User: An arginine on a strand of my target, an archaeal DsrE family protein, lies amid acidic and hydrophobic side chains. How does this nanobody meet that site?

Target: MLMAGKLLVVITSGWDSFERARQGLRIARNLVKGRMVDEVGILFVGPGVTLLDTSVENYGVVERFLKELKEYGVLPRVCHGNLKVYGLENRFDKQLVVADDAATVVAEHISRGFTIATF

Starting nanobody: EVQLVESGGGVVQPGGSLRLSCAASGFTFNRYVMYWYRQAAGIERELIASIFRDIPIYYVDSVKGRFTISRDNSENTMYLQMNSLRAEDTGLYYCARARGGVATITAPEEKLAEYWGQGTLVTVSS

Advisor: Every structure and binding outcome here is computed, with nothing measured. Numbering runs sequentially along each chain, not by an antibody scheme.

That arginine is target Arg77. Binder Arg31 in CDR1 sits near it, forming salt bridges with target Asp100 and Glu108. CDR2 covers target Leu75 and Val98, while CDR3 reaches target Asp38, Glu39 and Tyr72. This nanobody is the current lead until a variant outranks it.

User: True or false: Arg31Lys with Val102Met would favor predicted binding.

Advisor: False; the pair is predicted to disfavor it. Binder Arg31 has its salt bridges and Val102 rests against target His109, Arg112 and Phe114, but the variant cannot be placed reliably. Lysine keeps the charge without arginine's broad hydrogen-bonding group, and methionine is longer than valine. Either could be responsible.

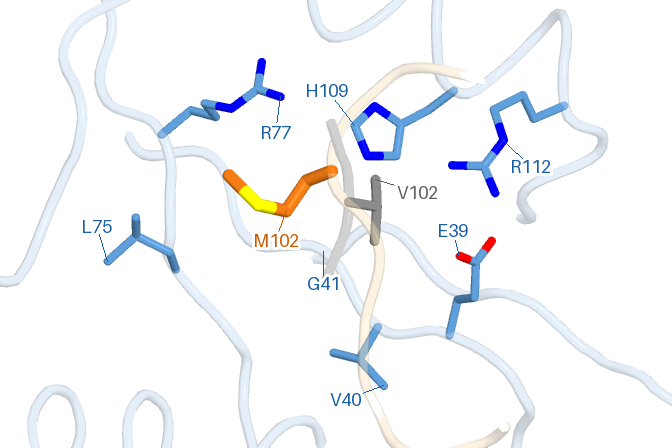
Val102Met, with the old side chain gray, the new one orange and target residues, including Arg77, His109 and Arg112, blue. Only one of the repeated predictions is pictured each time, with dashes for its possible hydrogen bonds; the discussion ignores those that don't recur across predictions.

User: Would Ile105Phe with Ala107Tyr be expected to raise or lower binding?

Advisor: Raise it, most likely, so both carry forward. Binder Ile105 touches target Tyr72 and shares a backbone hydrogen bond with it. Phenylalanine loses the bond but spreads across target Val37, Asp38, Glu39 and Tyr72. Binder Tyr107 gives up alanine's backbone bond to target Asp38 and only grazes Arg35. Broader packing may outweigh the lost bonds, though neither substitution is isolated.

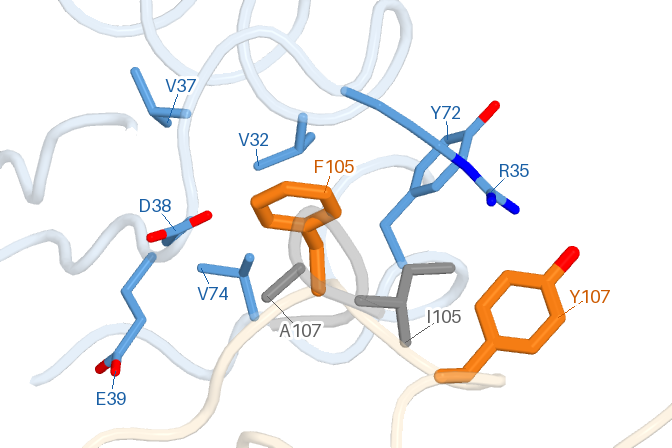
Ile105Phe and Ala107Tyr, with target Arg35, Val37, Asp38, Glu39 and Tyr72.

User: Describe the change in predicted affinity from Gly101Pro.

Advisor: Predicted affinity rises, and the proline joins the current lead. Both residues make a backbone hydrogen bond to target Arg77, and binder Thr106 gains a bond to the backbone of target Asp38. Proline restricts the backbone, so it may steady CDR3 in a suitable shape.

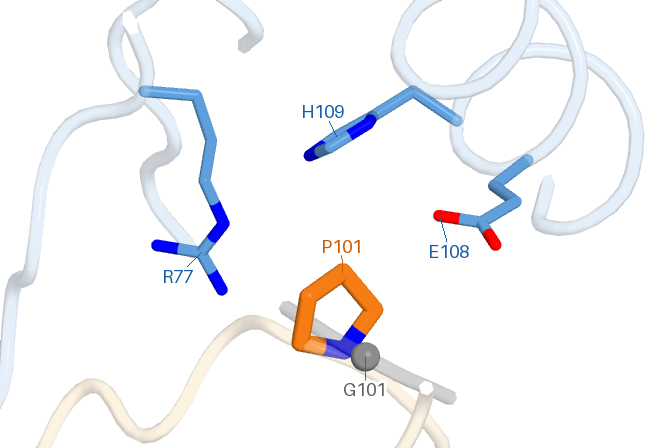
Gly101Pro, with target Arg77, Glu108 and His109.

User: Should I expect Ile57Asp, Val102Ile and Thr104Asn together to leave binding intact, or change it?

Advisor: Change it, much for the worse in the prediction. In the current lead, binder Ile57 lies on target Gly73 and Leu75, binder Val102 meets target Glu39, His109 and Phe114, and binder Thr104 hydrogen-bonds to the backbone of target Val40. The variant has no dependable docking. A charge beside leucine could be costly, as could extra bulk in CDR3.

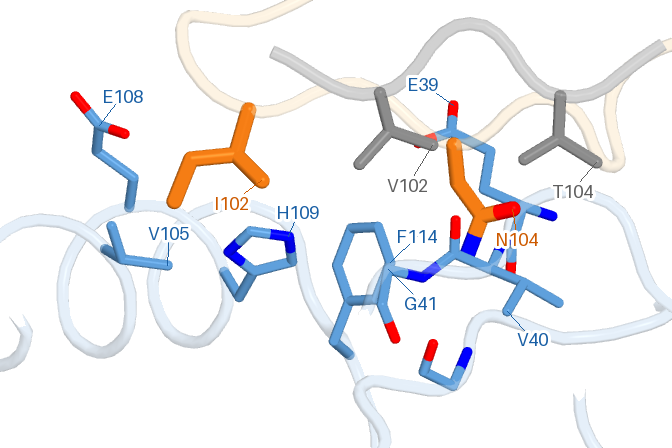
Val102Ile and Thr104Asn laid onto the earlier design's pose, with target Glu39, Val40, His109 and Phe114.

User: With Pro108Asp, would you call the result a stronger or weaker binder?

Advisor: Weaker, as modelled, so proline stays. Neither residue keeps a consistent contact with the target, so the contacts do not explain this. Proline may help shape the loop.

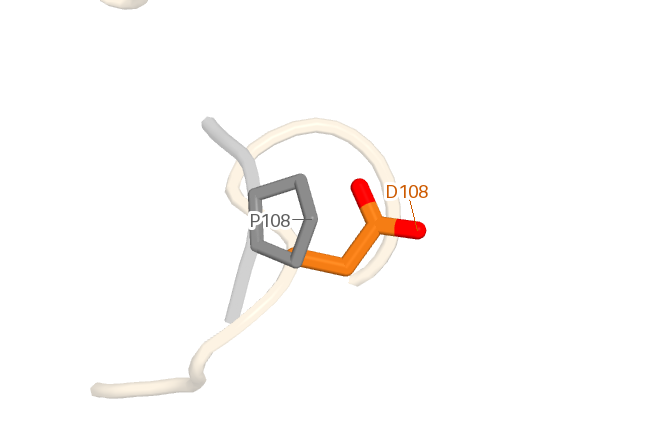
Pro108Asp, with no target residue close enough to be drawn.

User: True or false: Val102Gly, Ala103Pro and Tyr107Ala together would favor binding over the current lead.

Advisor: True in the prediction, and all three carry forward. Binder Gly102 gives up valine's packing and just brushes target Arg77. Where binder Ala103 skims target Tyr72 and Gly73, proline rests on target Leu75 and Arg77 and makes a backbone hydrogen bond with Leu75. Binder Ala107 trades tyrosine's packing on target Asp38 for a backbone bond.

Elsewhere, binder Thr104 exchanges target Glu39 for Gly41, and binder Phe52 and Pro101 lose their contacts with target Arg77. The loop seems to settle into a better backbone fit, though no single substitution can take the credit.

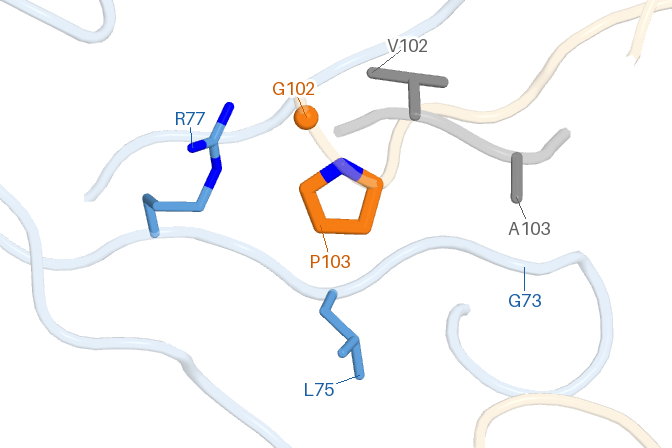
Val102Gly and Ala103Pro, the old binder laid onto the new pose, with target Gly73, Leu75 and Arg77.

User: Would Arg31Tyr be expected to raise or lower binding?

Advisor: Lower it, most likely, and by a lot. Arginine pairs with target Asp100 and Glu108, while the tyrosine variant yields no trustworthy arrangement. A neutral ring cannot form those salt bridges, which probably explains the drop.

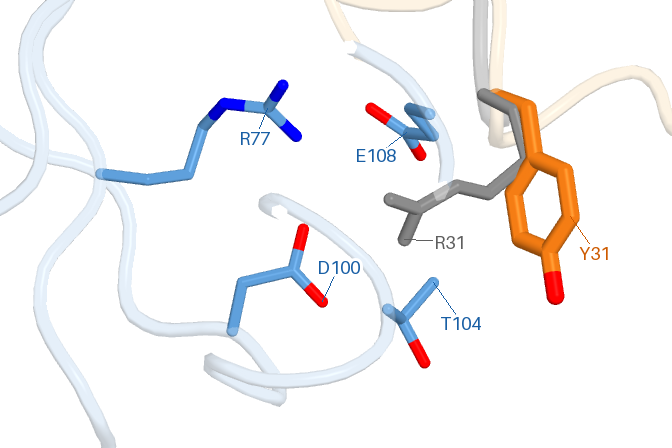
Arg31Tyr, with target Arg77, Asp100 and Glu108.

User: Describe the change in predicted affinity from Pro103Ile with Thr104Lys.

Advisor: Predicted affinity falls sharply. Binder Pro103 sits on target Leu75 and Arg77, and binder Thr104 fits against target Val40 and Gly41. Where their replacements would lie is uncertain. Isoleucine may loosen the loop, and a long, charged lysine may not fit so close to the strand.

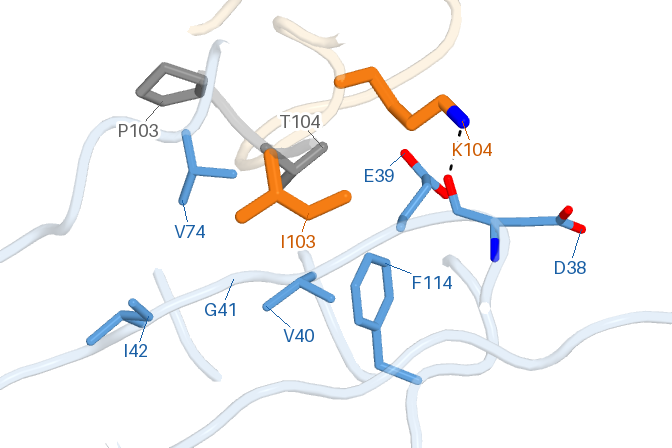
Pro103Ile and Thr104Lys, with target Glu39, Val40, Gly41 and Val74.

User: Should I expect Gly100Tyr with Thr106Leu to leave binding intact, or change it?

Advisor: Expect a large change for the worse. Tyrosine presses on target Arg112, which glycine hardly reaches, and leucine meets target Glu39 as threonine does. CDR3 adds contacts with target Arg35, Asp38 and Glu39, but binder Pro101 leaves target Glu108. The added packing may come at the cost of the loop's fit.

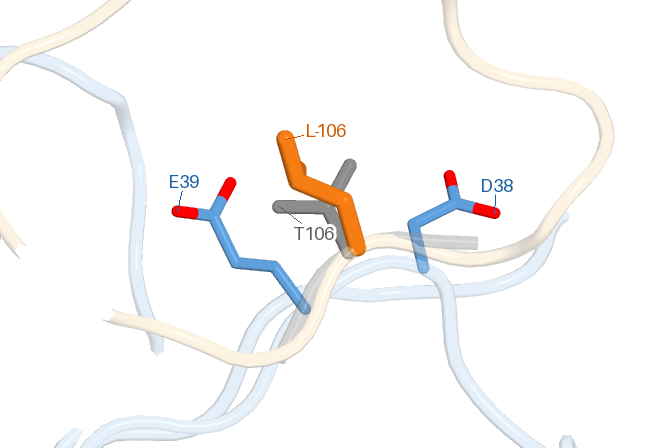
Thr106Leu, with target Asp38 and Glu39.

User: Would Arg31Leu make a stronger or weaker binder?

Advisor: Far weaker, by prediction. Leucine loses the salt bridges and finds no lasting contact. Binder Arg53 also loses its hydrogen bond to the backbone of target Ala99, although binder Ile57 gains target Lys70. As with tyrosine, a neutral side chain seems a poor match for this acidic patch.

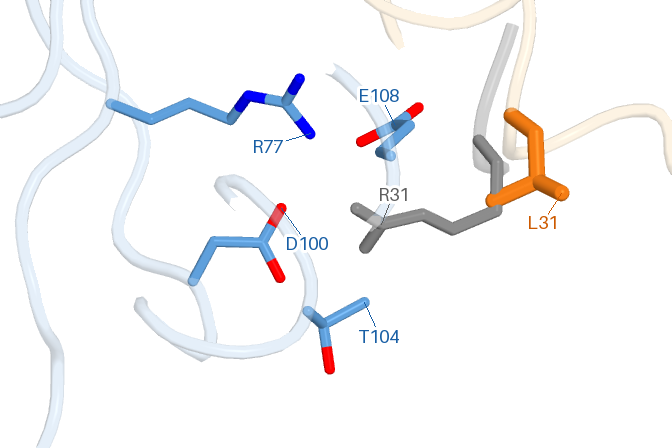
Arg31Leu, with target Arg77, Asp100 and Glu108.

User: True or false: Thr106Tyr would favor binding.

Advisor: False; predicted binding is about the same, and threonine stays. Both residues lie against target Glu39, suggesting room for a ring but little to gain from one.

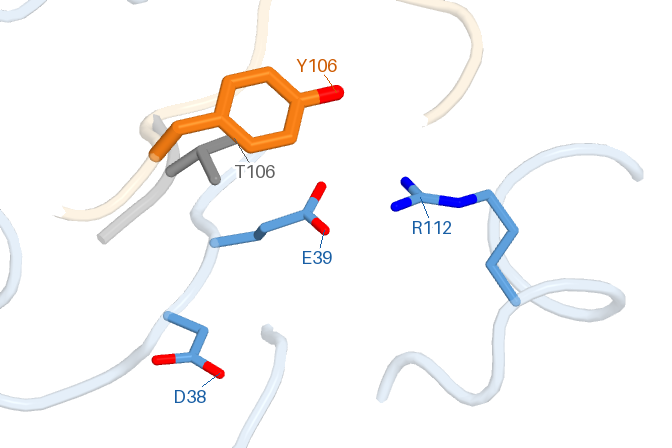
Thr106Tyr, with target Asp38, Glu39 and Arg112.

User: Would Gly102Ile be expected to raise or lower binding?

Advisor: Most likely lower it, and steeply. Glycine only skims target Arg77, whereas isoleucine reaches target Glu108, His109, Arg112 and Phe114. Binder Phe52 and Pro101 also regain their earlier contacts with target Arg77. A side chain here may push the loop back toward its former, less favorable seating.

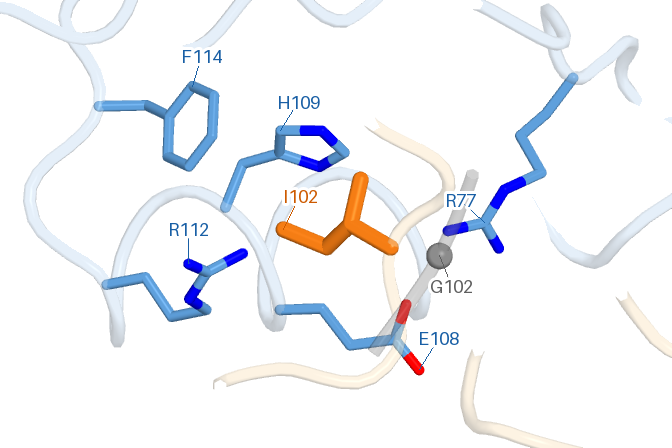
Gly102Ile, with target Arg77, Glu108, His109, Arg112 and Phe114.

User: Describe the change in predicted affinity from Gly100Tyr alone.

Advisor: Predicted affinity falls. Tyrosine again turns a glancing touch on target Arg112 into packing. Binder Ala107 and Pro108 gain packing on target Asp38 and Arg35, respectively, but binder Glu110 comes near the like charge of target Asp38. That repulsion, or the loss of glycine's flexibility, may be the cost. The drop is smaller than with Thr106Leu included, suggesting leucine adds harm in that pairing.

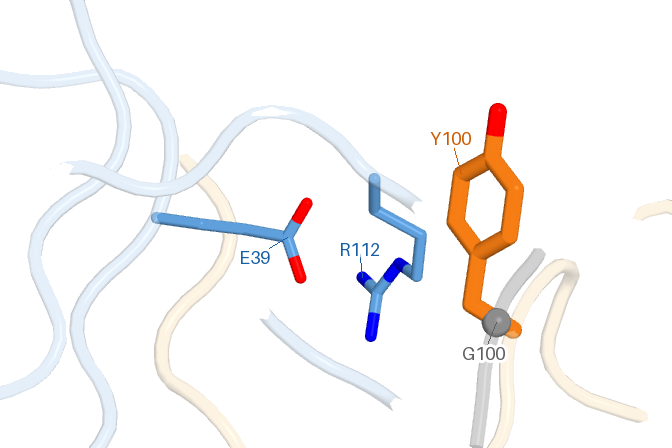
Gly100Tyr, with target Glu39 and Arg112.

User: Should I expect Gly102Asp with Ala107Tyr to leave binding intact, or change it?

Advisor: Change it, with computed binding far worse. Aspartate replaces glycine's faint contact on target Arg77 with a hydrogen bond to target His109. Tyrosine loses alanine's backbone bond to target Asp38 and leans on target Arg35. Bulk at binder position 102 may again be the trouble, now with a charge to accommodate, but the pair does not isolate it.

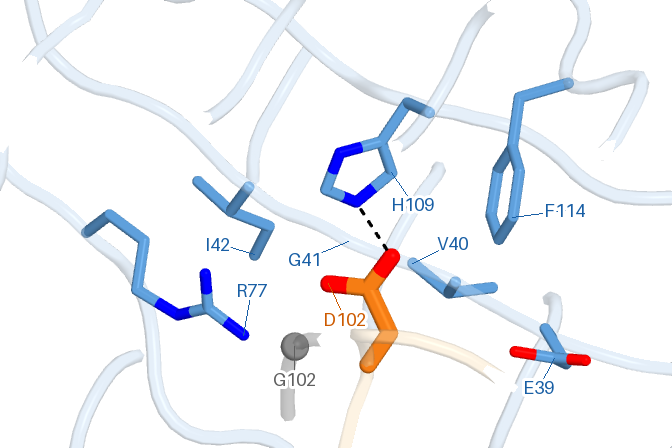
Gly102Asp, the old binder laid onto the new pose, with target Glu39, Arg77, His109 and Phe114.

User: With Ile55Met, Pro101Asn and Phe105Trp, is the binder stronger or weaker?

Advisor: Much weaker, as modelled. Methionine keeps isoleucine's contacts with target Leu75 and Gln95. Asparagine keeps proline's contact with target Glu108 but loses Arg112. Tryptophan leaves target Glu39 for Val32, Arg35, Tyr72 and Val74, adding a backbone bond with target Val40. Binder Pro56 loses its bond to target Lys70. A looser loop displaced by a larger ring is plausible, but the effects cannot be separated.

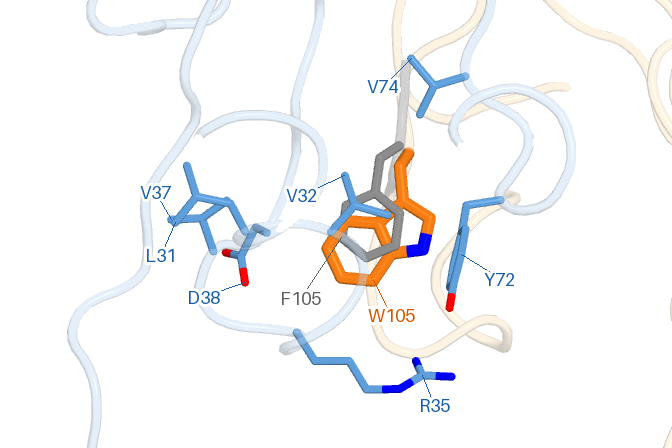
Phe105Trp, with target Val32, Arg35, Tyr72 and Val74.

User: True or false: Ala107Tyr alone would favor binding.

Advisor: False; predicted binding is essentially unaffected, and alanine stays. The backbone bond moves from target Asp38 to Tyr72, with new packing on target Tyr72 and Gly73, while binder Thr104 picks up target Glu39. This apparently even trade points to aspartate as the main liability when Gly102Asp accompanies it.

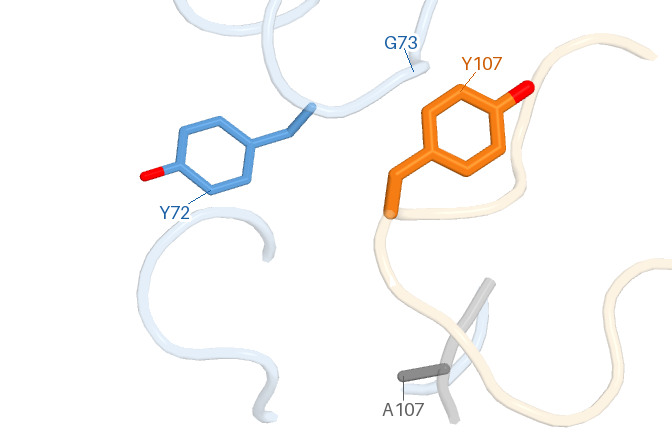
Ala107Tyr, the old binder laid onto the new pose, with target Tyr72 and Gly73.

User: Which design ranks best overall?

Advisor: The current lead, carrying Gly101Pro, Val102Gly, Ala103Pro and Ile105Phe. Its predicted binding is far better than the starting nanobody's, and its interface is modelled with moderate confidence.

Final nanobody: EVQLVESGGGVVQPGGSLRLSCAASGFTFNRYVMYWYRQAAGIERELIASIFRDIPIYYVDSVKGRFTISRDNSENTMYLQMNSLRAEDTGLYYCARARGPGPTFTAPEEKLAEYWGQGTLVTVSS

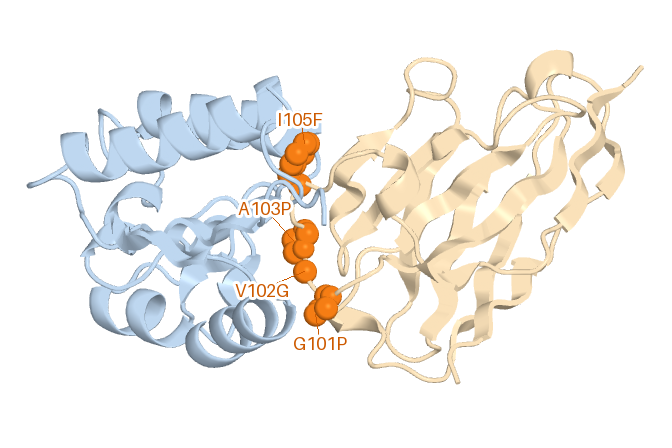
The whole final complex, target pale blue and binder pale orange, with side chains that differ from the start as orange spheres.

User: What does this target want from a binder?

Advisor: The predictions favor arginine at binder position 31, facing target Asp100 and Glu108. In CDR2, hydrophobic Phe52, Ile55 and Ile57 cover the patch around target Leu75, and binder Arg53 pairs with target Asp100, though no variant isolates these residues.

In CDR3, they favor a compact, shaped loop: glycine at 100 and 102, proline at 101 against target Glu108 and Arg112, and probably proline at 103 along target Leu75. Small Thr104 and aromatic Phe105 on the binder meet the target strand from Glu39 to Gly41, with support only from combined substitutions. Binder positions 106 and 107 each tolerate tyrosine without benefit, and proline outranks aspartate at 108.

The predictions argue against neutral replacements for binder Arg31 and against bulk at binder positions 100 and 102, even when it adds contacts.